The target was a bacterial VOC domain-containing protein, or possibly one domain of it: MKVNSLYVAAKDFERAKICYTETIFQKSPDIETDRFVFFDLNGFLFGIFNPTITGEEITYGNNAVPTIEVDDVDAQYKRLTDAGLKSIMPPQDVNGTRIAQIEDTEGNTLEFYQWNK

The starting design was a 93-residue minibinder: SSAEARRTARQRGELLRLLDGFEREVKANKYLSRLHLKHILADIDVLRERAKTGDGRRLNVIRQVLVFVQAGFARATWKARNRAARAAGRPPS

Structure prediction before any mutation:
């Protein structure tokens, strides 16, 4: 099990990019598109994304999502939901990955993924 | 070293094939809006261009960013599919 990234949604994407680039990290993004940036912080990825296109309801000031690589997403999802945690998204296959989202007891989103064998 | 160069070449080939595979899935998607799909395809194009060069560390960063794009696609697709299922009186999948 490895936590290898975290991402946040930006209310004002351009303002957020300036803040992280010039003030917080004092470096340019390693990957940049019109929808997101990612900073490589010595092997840990920190992402900021623009949710405008998805139309998803975002709680600004509480939207950070850690991404956790596991060996078996289905086993992890079952164990956590059997323990009473709320499902946000059940395991889904996409292009050789299997991905799920669970809510912790505090309302925070956790994202689990695996590369399929 | 030559062993490292061979590993990087294998990593690049694998990553480029993953990007092509994801592009095919995005183009086949019938649940997301044309605008949303267009933006995902643009993300793929940026990642593909960045994957053509760089060392194994760069390729690993791109691979992790690809997971982020794929996760967003999966979540949006699942939500859209469930909205369509509810409108038709079917259970979510």
């Amino acid at each position: 099990m490895k936590v290898n990234s975290l991402y946040v949604a930006a209310k004002d994407f351009e303002r957020a990019k300036i803040c992280y680039t010039e003030t917080i990290f004092q470096k340019s993004p390693d990957i940049e598109t019109d929808r997101f940036v990612f900073f490589d912080l010595n092997g840990f990825l920190f992402g900021i994304f623009n949710p405008t296109i998805t139309g998803e309801e975002i709680t600004y000031g509480n939207n950070a999502v850690p991404t956790i690589e596991v060996d078996d997403v289905d086993a992890q999802y079952k164990r956590l939901t059997d323990a009473g945690l709320k499902s946000i998204m059940p395991p889904q296959d996409v292009n050789g990955t299997r991905i799920a989202q669970i809510e912790d007891t505090e309302g925070n989103t956790l994202e689990f993924y695996q590369w399929n064998k | 070293s030559s062993a490292e160069a061979r590993r990087t070449a294998r990593q690049r080939g694998e990553l480029l094939r993953l990007l092509d595979g994801f592009e095919r899935e995005v183009k086949a998607n019938k649940y997301l809006s044309r605008l949303h799909l267009k933006h995902i395809l643009a993300d793929i194009d940026v990642l593909r261009e960045r994957a053509k060069t760089g060392d194994g560390r760069r390729l690993n960063v791109i691979r992790q960013v690809l997971v982020f794009v794929q996760a967003g696609f999966a979540r949006a697709t699942w939500k859209a599919r469930n909205r369509a299922a509810r409108a038709a009186g079917r259970p979510p999948s």

The site lay mostly across the target's strands. Binder helix 3 covered an aromatic patch of Tyr7, Phe36, Phe38 and Phe49 and ran on toward Met89 and Gln92. Helix 2 followed target Asp30 through Phe36 and reached Ile53, while helix 1 met Val94 and Asn95. All structures and outcomes here are a model's predictions, not laboratory measurements.

Below, replaced residues are the binder's, and the partners they touch are the target's.

## Design 1: positions 22 and 25

Phe22Tyr and Glu25Phe changed residues that lay against target Val94 and Asn95, with Glu25 hydrogen-bonding to the Asn95 backbone. Predicted binding was weaker. Tyr22 kept the old contacts, but Phe25 touched only Val94, so losing the polar link may have mattered.

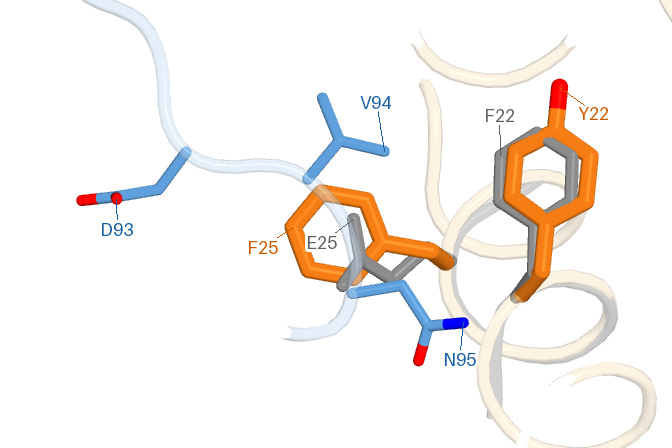
Phe22Tyr and Glu25Phe beside target Val94 and Asn95, with old side chains gray, new ones orange and target residues blue. Here and below, any dashes link polar atoms that lie close in one sampled model; the text follows the consensus of the predictions, so the two can differ.

## Design 2: positions 57, 68 and 81

Arg57Met, Phe68Val and Arg81His altered, respectively, a salt bridge to target Asp40, the ring in the aromatic patch and a hydrogen bond to Gln92. Computed binding fell sharply. The binder could not be placed with confidence, leaving the cause uncertain, though valine would fill little of the ring's space.

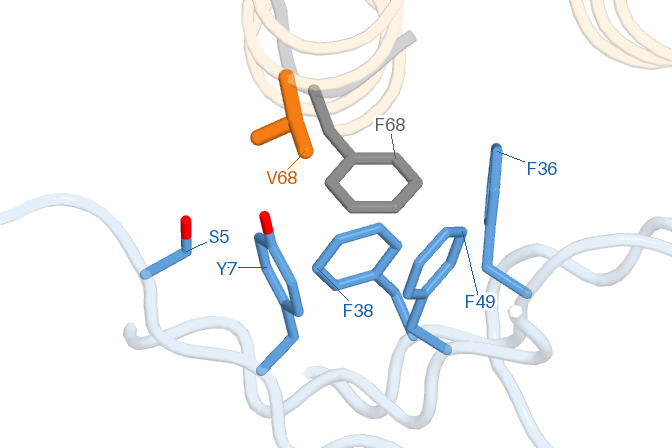
Phe68Val with target Tyr7, Phe36, Phe38 and Phe49.

## Design 3: positions 50, 58 and 69

Arg50Gln, Arg58Leu and Val69Leu came next. Arg50 had touched target Ile31 and bonded to the Asp30 backbone, Arg58 had no stable partner, and Val69 rested on Phe36. The result was a predicted gain, and all three were carried forward. Gln50 kept the backbone bond, while the new leucines only grazed the target. Binder Leu47 and Ile62 now met Ile31, and Arg57 paired with Asp30, suggesting an indirect benefit from a snugger fit.

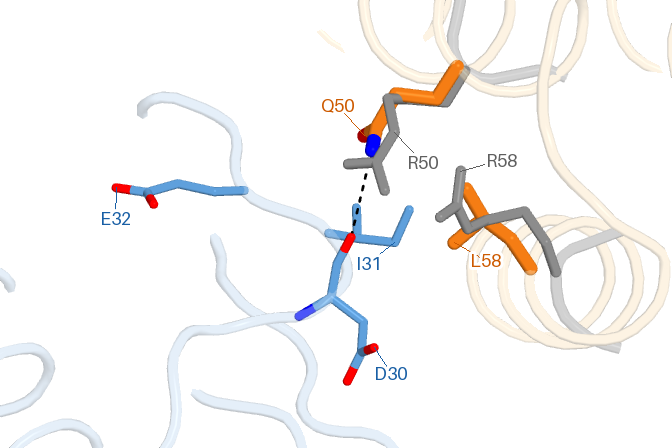
Arg50Gln and Arg58Leu near target Asp30, Ile31 and Glu32.

## Design 4: positions 39 and 78

His39Val changed a neighbor of target Arg35 and Ile53, and Trp78Ser the ring covering Met89, Pro90 and Gln92. Computed binding went down. Val39 reached only Arg35, Ser78 just brushed Gln92, and binder Arg81 lost its hydrogen bond. Serine was probably too small for that surface.

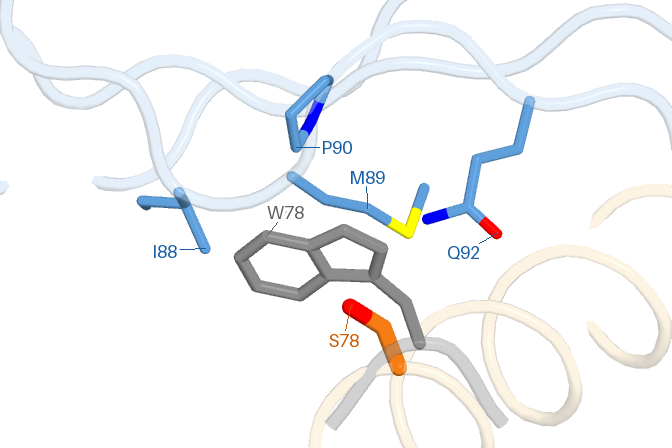
Trp78Ser with target Met89, Pro90 and Gln92.

## Design 5: positions 18 and 22

Leu18Phe and Phe22Met involved residues that both made backbone hydrogen bonds with target Asn95; Leu18 also touched Trp115, and Phe22 touched Val94. A large predicted loss followed. Neither new residue held a lasting contact, so hydrophobic character alone seemed insufficient to seat helix 1.

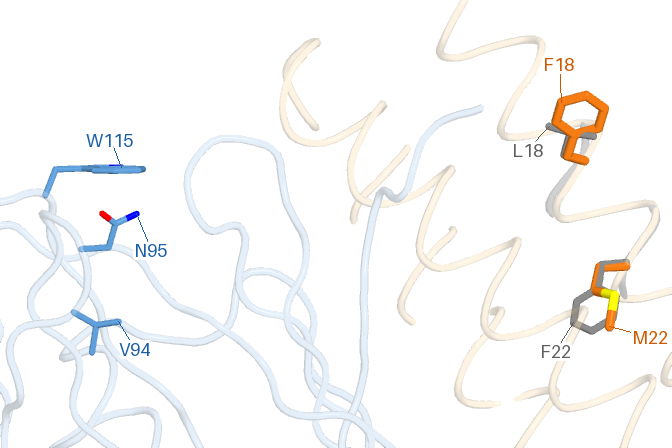
Leu18Phe and Phe22Met near target Val94, Asn95 and Trp115.

## Design 6: positions 18, 69 and 75

This design combined Leu18Glu, Leu69Ile and Arg75Lys. Leu18 met target Asn95 and Trp115, Leu69 grazed Arg35 and Phe36, and Arg75 touched Met89 and paired with Glu56. Predicted binding was much weaker. Glu18 kept its partners and Ile69 met Phe36, while Lys75 traded the salt bridge for a hydrogen bond to Gln101. That trade, or a charge beside Trp115, may have been costly.

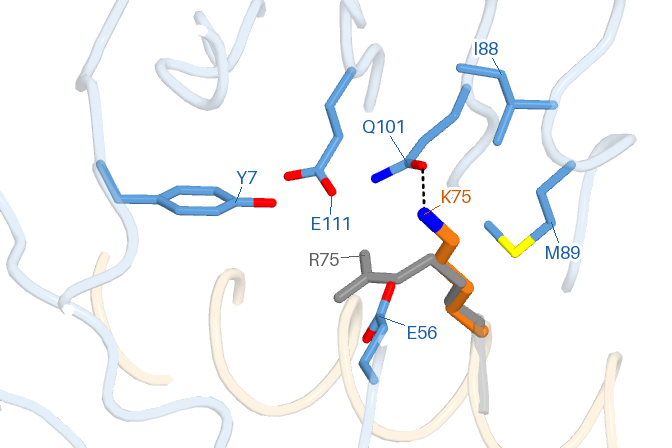
Arg75Lys with target Glu56, Met89 and Gln101.

## Design 7: positions 68 and 81

Phe68Lys and Arg81Met changed the ring in the target's aromatic patch and the partner of Gln92. The pair was predicted to diminish binding. Lys68 bonded to Ser5 but kept only Phe38 of the patch, and Met81 found no partner. The binder shifted and lost helix 1 contacts, perhaps because a charged chain suited the patch poorly.

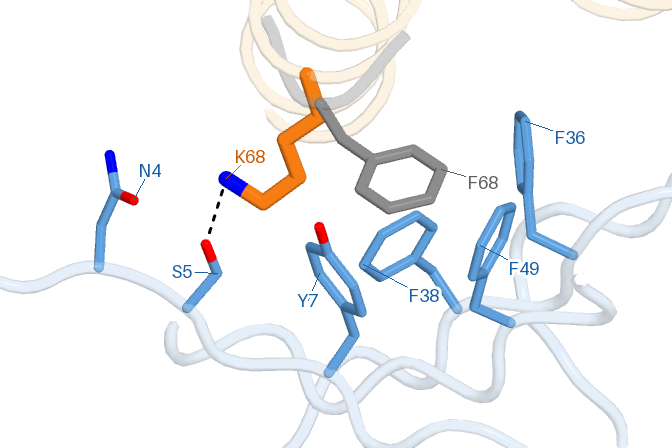
Phe68Lys with target Ser5, Tyr7, Phe36, Phe38 and Phe49.

## Design 8: positions 3, 39 and 64

The replacements were Ala3Pro, His39Asn and Gln64Glu. Ala3 had no stable partner, His39 touched target Arg35 and Ile53, and Gln64 touched Leu45 and bonded to Asn4. Computed binding rose sharply, and this became the running best. Pro3 stayed off the interface, Asn39 kept Arg35, and binder Leu35 picked up Ile53. Glu64 hydrogen-bonded to Tyr113, a plausible benefit despite the nearby negative charge of target Glu69, although no single replacement could be credited.

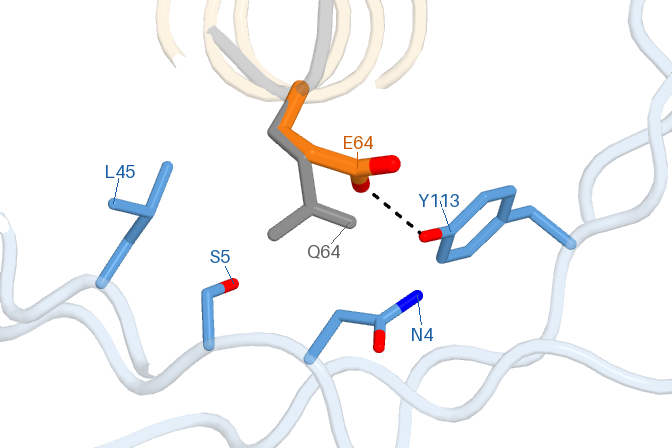
Gln64Glu with target Asn4, Leu45 and Tyr113.

## Design 9: positions 39, 68 and 81

Asn39Gln, Phe68Glu and Arg81Tyr changed the contacts with target Arg35, the aromatic patch and Gln92, respectively. Predicted binding dropped steeply. Gln39 added Ile53, but Tyr81 held nothing, and Glu68 lost most of the patch and sat near Glu111. Burying an acid beside another acid was probably expensive.

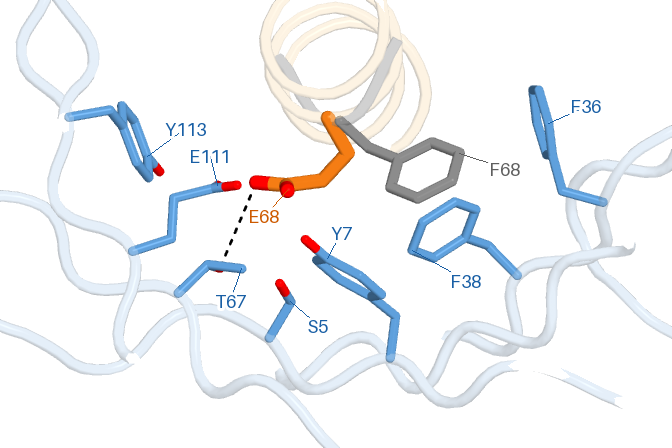
Phe68Glu with target Phe38, Thr67 and Glu111.

## Design 10: positions 35, 61 and 63

Leu35Met, Val61Pro and Arg63Val came together. Leu35 touched target Ile53, Val61 touched Ile31, Asp40 and Leu45, and Arg63 lay against Trp115. They produced a large predicted loss. Met35 and Val63 kept their partners, but Pro61 retained only Leu45, and several helix 2 contacts vanished. Proline, lacking a backbone NH, may have distorted helix 3.

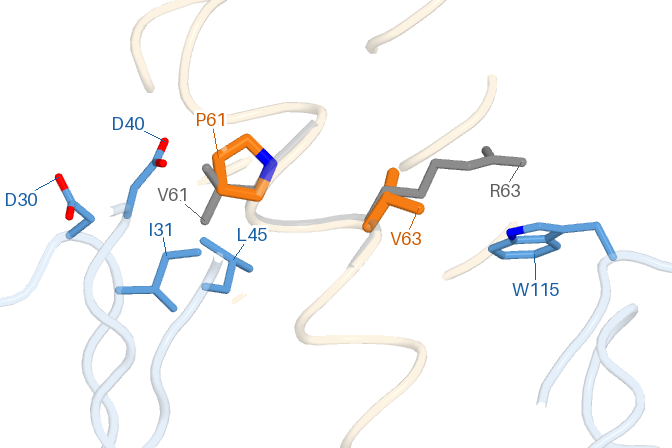
Val61Pro and Arg63Val near target Ile31, Asp40, Leu45 and Trp115.

## Design 11: positions 58 and 68

Leu58Ile changed a residue skimming target Asp30 and Ile31, and Phe68Leu the occupant of the aromatic patch. Computed binding went far down. Ile58 rested against Asp30, while Leu68 touched Tyr7, Phe38 and Thr67 but missed Phe36 and Phe49. The patch apparently needed a broad ring as well as hydrophobicity.

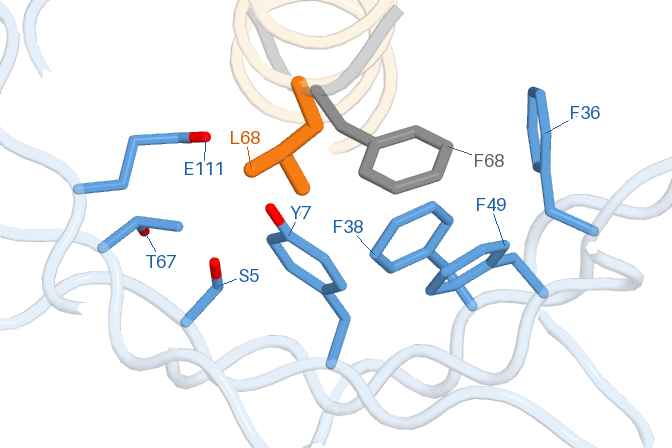
Phe68Leu with target Tyr7, Phe36, Phe38, Phe49 and Thr67.

## Design 12: positions 39, 57 and 75

Here the replacements were Asn39Gln, Arg57Ile and Arg75Lys. Asn39 touched target Arg35, Arg57 paired with Asp30 and Asp40, and Arg75 paired with Glu56 beside Met89 and Gln101. Predicted binding was essentially unchanged, and the running best stayed. Ile57 lost the salt bridges, while Gln39 added Ile53 and Lys75 engaged both Glu56 and Gln101. Either the effects cancelled or the Arg57 bridges contributed little.

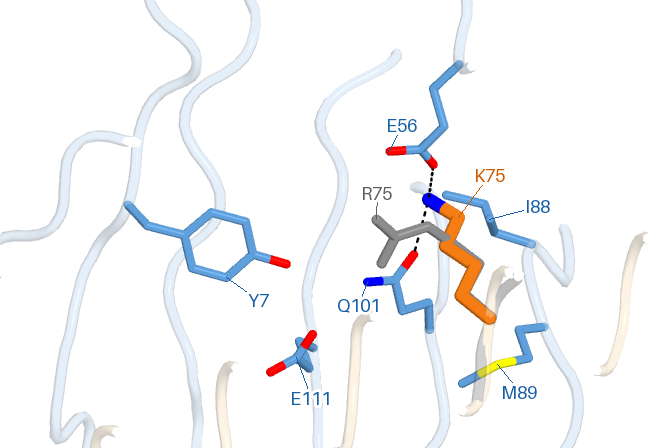
Arg75Lys with target Glu56, Met89 and Gln101.

## Design 13: positions 36, 68 and 79

His36Met, Phe68Trp and Lys79Asn altered a contact with target Ile53 and Thr54, the ring in the patch and a salt bridge to Glu56. Binding was predicted to weaken. Met36 and Trp68 kept their partners, but Asn79 hardly reached Glu56. The lost charge pair or the bulkier ring could have been responsible.

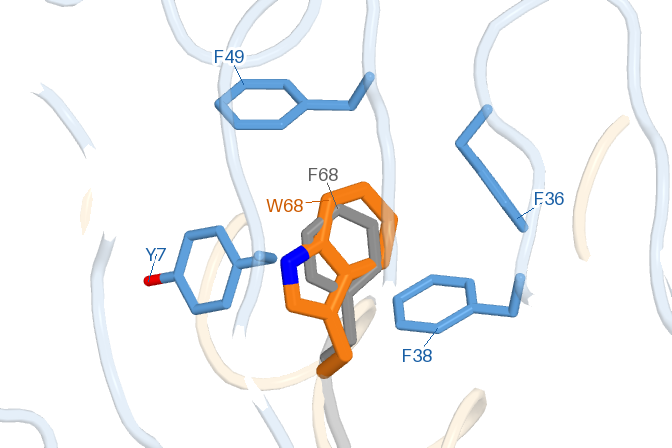
Phe68Trp among target Tyr7, Phe36, Phe38 and Phe49.

## Design 14: positions 25, 58 and 69

This design carried Glu25Arg, Leu58Tyr and Leu69Gln. Glu25 bonded to the target's Asn95 backbone, Leu58 grazed Asp30 and Ile31, and Leu69 grazed Arg35 and Phe36. The predicted loss was large. Arg25 switched to the Asp93 backbone, and Gln69 touched Phe36. Tyr58 bonded to the Asp30 backbone while binder Gln50, Arg57 and Ile62 lost contacts there, suggesting that it crowded them out.

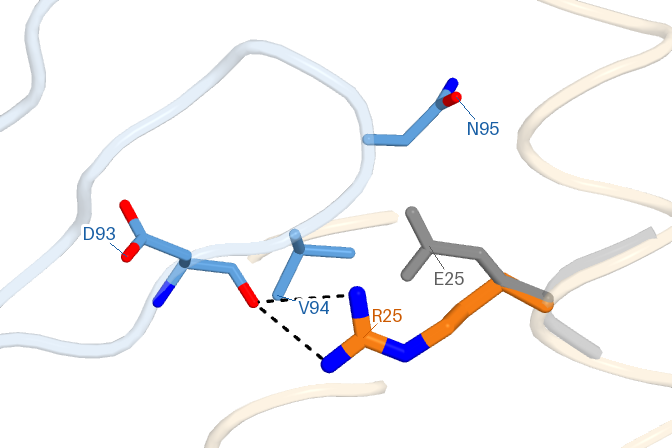
Glu25Arg near target Asp93, Val94 and Asn95.

## Design 15: positions 39, 70 and 78

Asn39Tyr, Gln70Ile and Trp78Val followed. Asn39 touched target Arg35, Gln70 hydrogen-bonded to Val94, Asn95 and Thr97, and Trp78 covered Met89, Pro90 and Gln92. Computed binding declined. Tyr39 spread to Asp34, Ile53 and Thr54, but Ile70 and Val78 lost hold, and helix 1 shed contacts. Isoleucine could not make Gln70's side-chain bonds, which may have steadied that region.

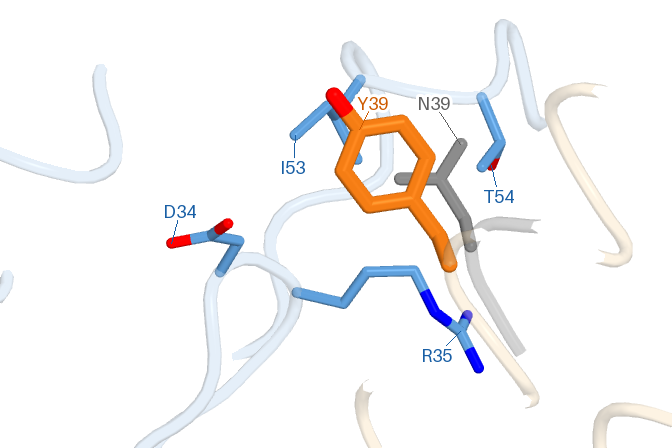
Asn39Tyr with target Asp34, Arg35, Ile53 and Thr54.

## Design 16: positions 21, 46 and 78

Gly21Tyr, Val46Tyr and Trp78Leu changed a faint contact with target Asn95, a contact with Thr33 and the cover over Met89, Pro90 and Gln92. Predicted binding was far weaker. Tyr21 and Leu78 had no stable partners. Tyr46 reached Ile31 and Glu32 as well, but other helix 2 contacts disappeared, so its bulk may have displaced that helix.

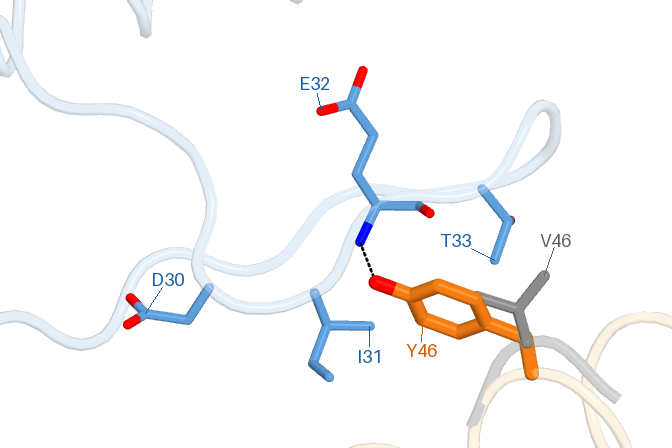
Val46Tyr with target Ile31, Glu32 and Thr33.

## Design 17: positions 62, 63 and 65

Ile62Val, Arg63Pro and Val65Ile clustered in helix 3, where Ile62 touched target Ile31, Arg63 touched Trp115, and Val65 touched Ile31, Phe36 and Phe38. They were predicted to diminish binding greatly. Val62 loosened from Ile31 and binder Gln50 lost its bond, but Pro63 and Ile65 kept their partners. The contacts explained little; helix strain from proline was one possibility.

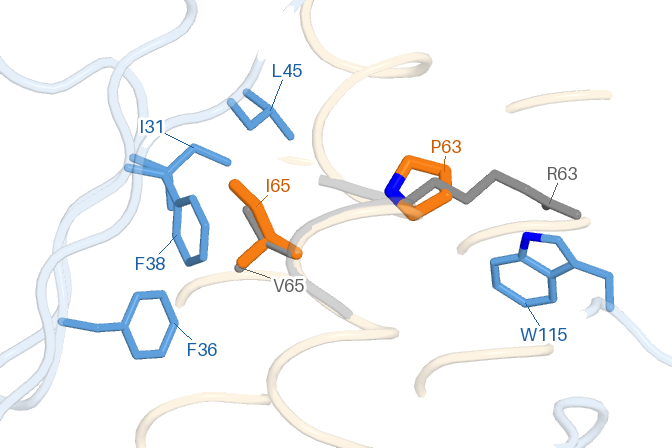
Arg63Pro and Val65Ile near target Ile31, Phe36, Phe38 and Trp115.

## Design 18: positions 75 and 78

Arg75Lys changed the residue meeting target Glu56, Met89 and Gln101, and Trp78Tyr the ring over Met89, Pro90 and Gln92. The pair was predicted to boost binding, and both entered the running best. Lys75 kept the salt bridge and added a hydrogen bond to Gln101, while Tyr78 preserved the ring's contacts. Since designs with Lys75 had earlier lost or drawn level, its benefit probably depended on the accompanying residues.

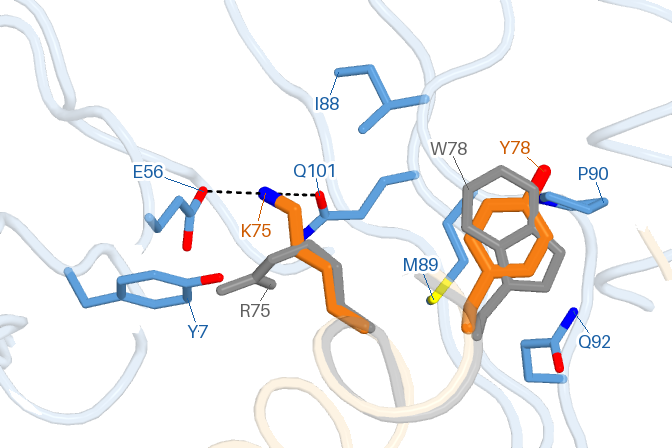
Arg75Lys and Trp78Tyr with target Glu56, Met89, Pro90, Gln92 and Gln101.

## Design 19: positions 35, 64 and 68

Leu35Val, Glu64Gln and Phe68Ile changed the contact with target Ile53, the hydrogen bond to Tyr113 and the ring in the patch. Computed binding went down heavily. Val35 lost Ile53, Gln64 kept only Leu45, and Ile68 missed Phe36 and Phe49. Each loss could have contributed.

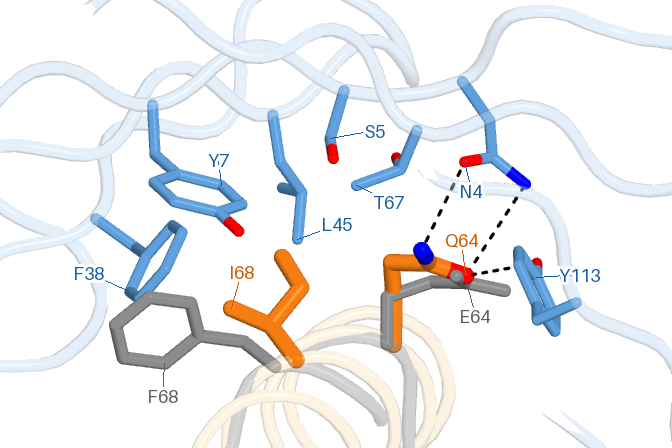
Glu64Gln and Phe68Ile with target Tyr7, Phe38, Leu45 and Tyr113.

## What the target wanted

Design 18 was the best overall, with a confidently modelled interface and much stronger predicted binding than the start. It carried Ala3Pro, His39Asn, Arg50Gln, Arg58Leu, Gln64Glu, Val69Leu, Arg75Lys and Trp78Tyr.

Its sequence was: SSPEARRTARQRGELLRLLDGFEREVKANKYLSRLHLKNILADIDVLREQAKTGDGRLLNVIREVLVFLQAGFAKATYKARNRAARAAGRPPS

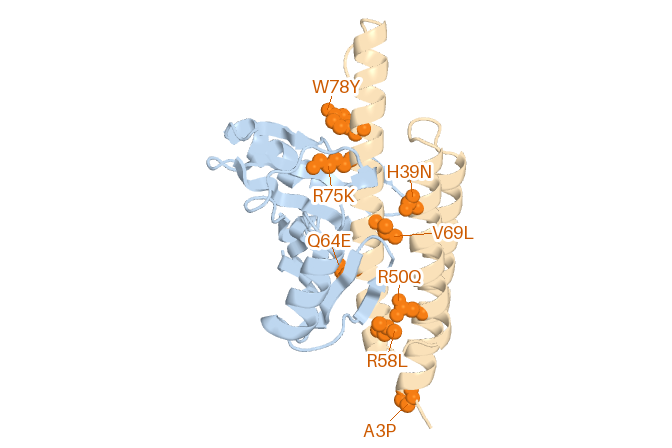
The final complex, with the target pale blue, the binder pale orange and side chains that differ from the start as orange spheres.

Replacements always came in groups, so preferences at single positions remain inferences. The predictions favored a binder anchored by helix 3, with phenylalanine at 68 in the target's aromatic patch and an aromatic ring at 78 over Met89 and Pro90. Around these they favored polar partners: binder Glu64 for target Tyr113, Gln70 for Val94, Asn95 and Thr97, Lys75 and Lys79 for Glu56, and Arg81 for Gln92. Binder Leu18, Phe22 and Glu25 suited the region around Asn95, while Gln50 and medium-sized hydrophobic residues at 47, 58 and 62 suited the edge at Asp30 and Ile31.

The predictions disfavored aliphatic or charged residues at binder position 68, and even tryptophan there appeared only in a losing design. They also argued against small or aliphatic residues at 78, bulky tyrosines at 46 or 58, and proline within helix 3.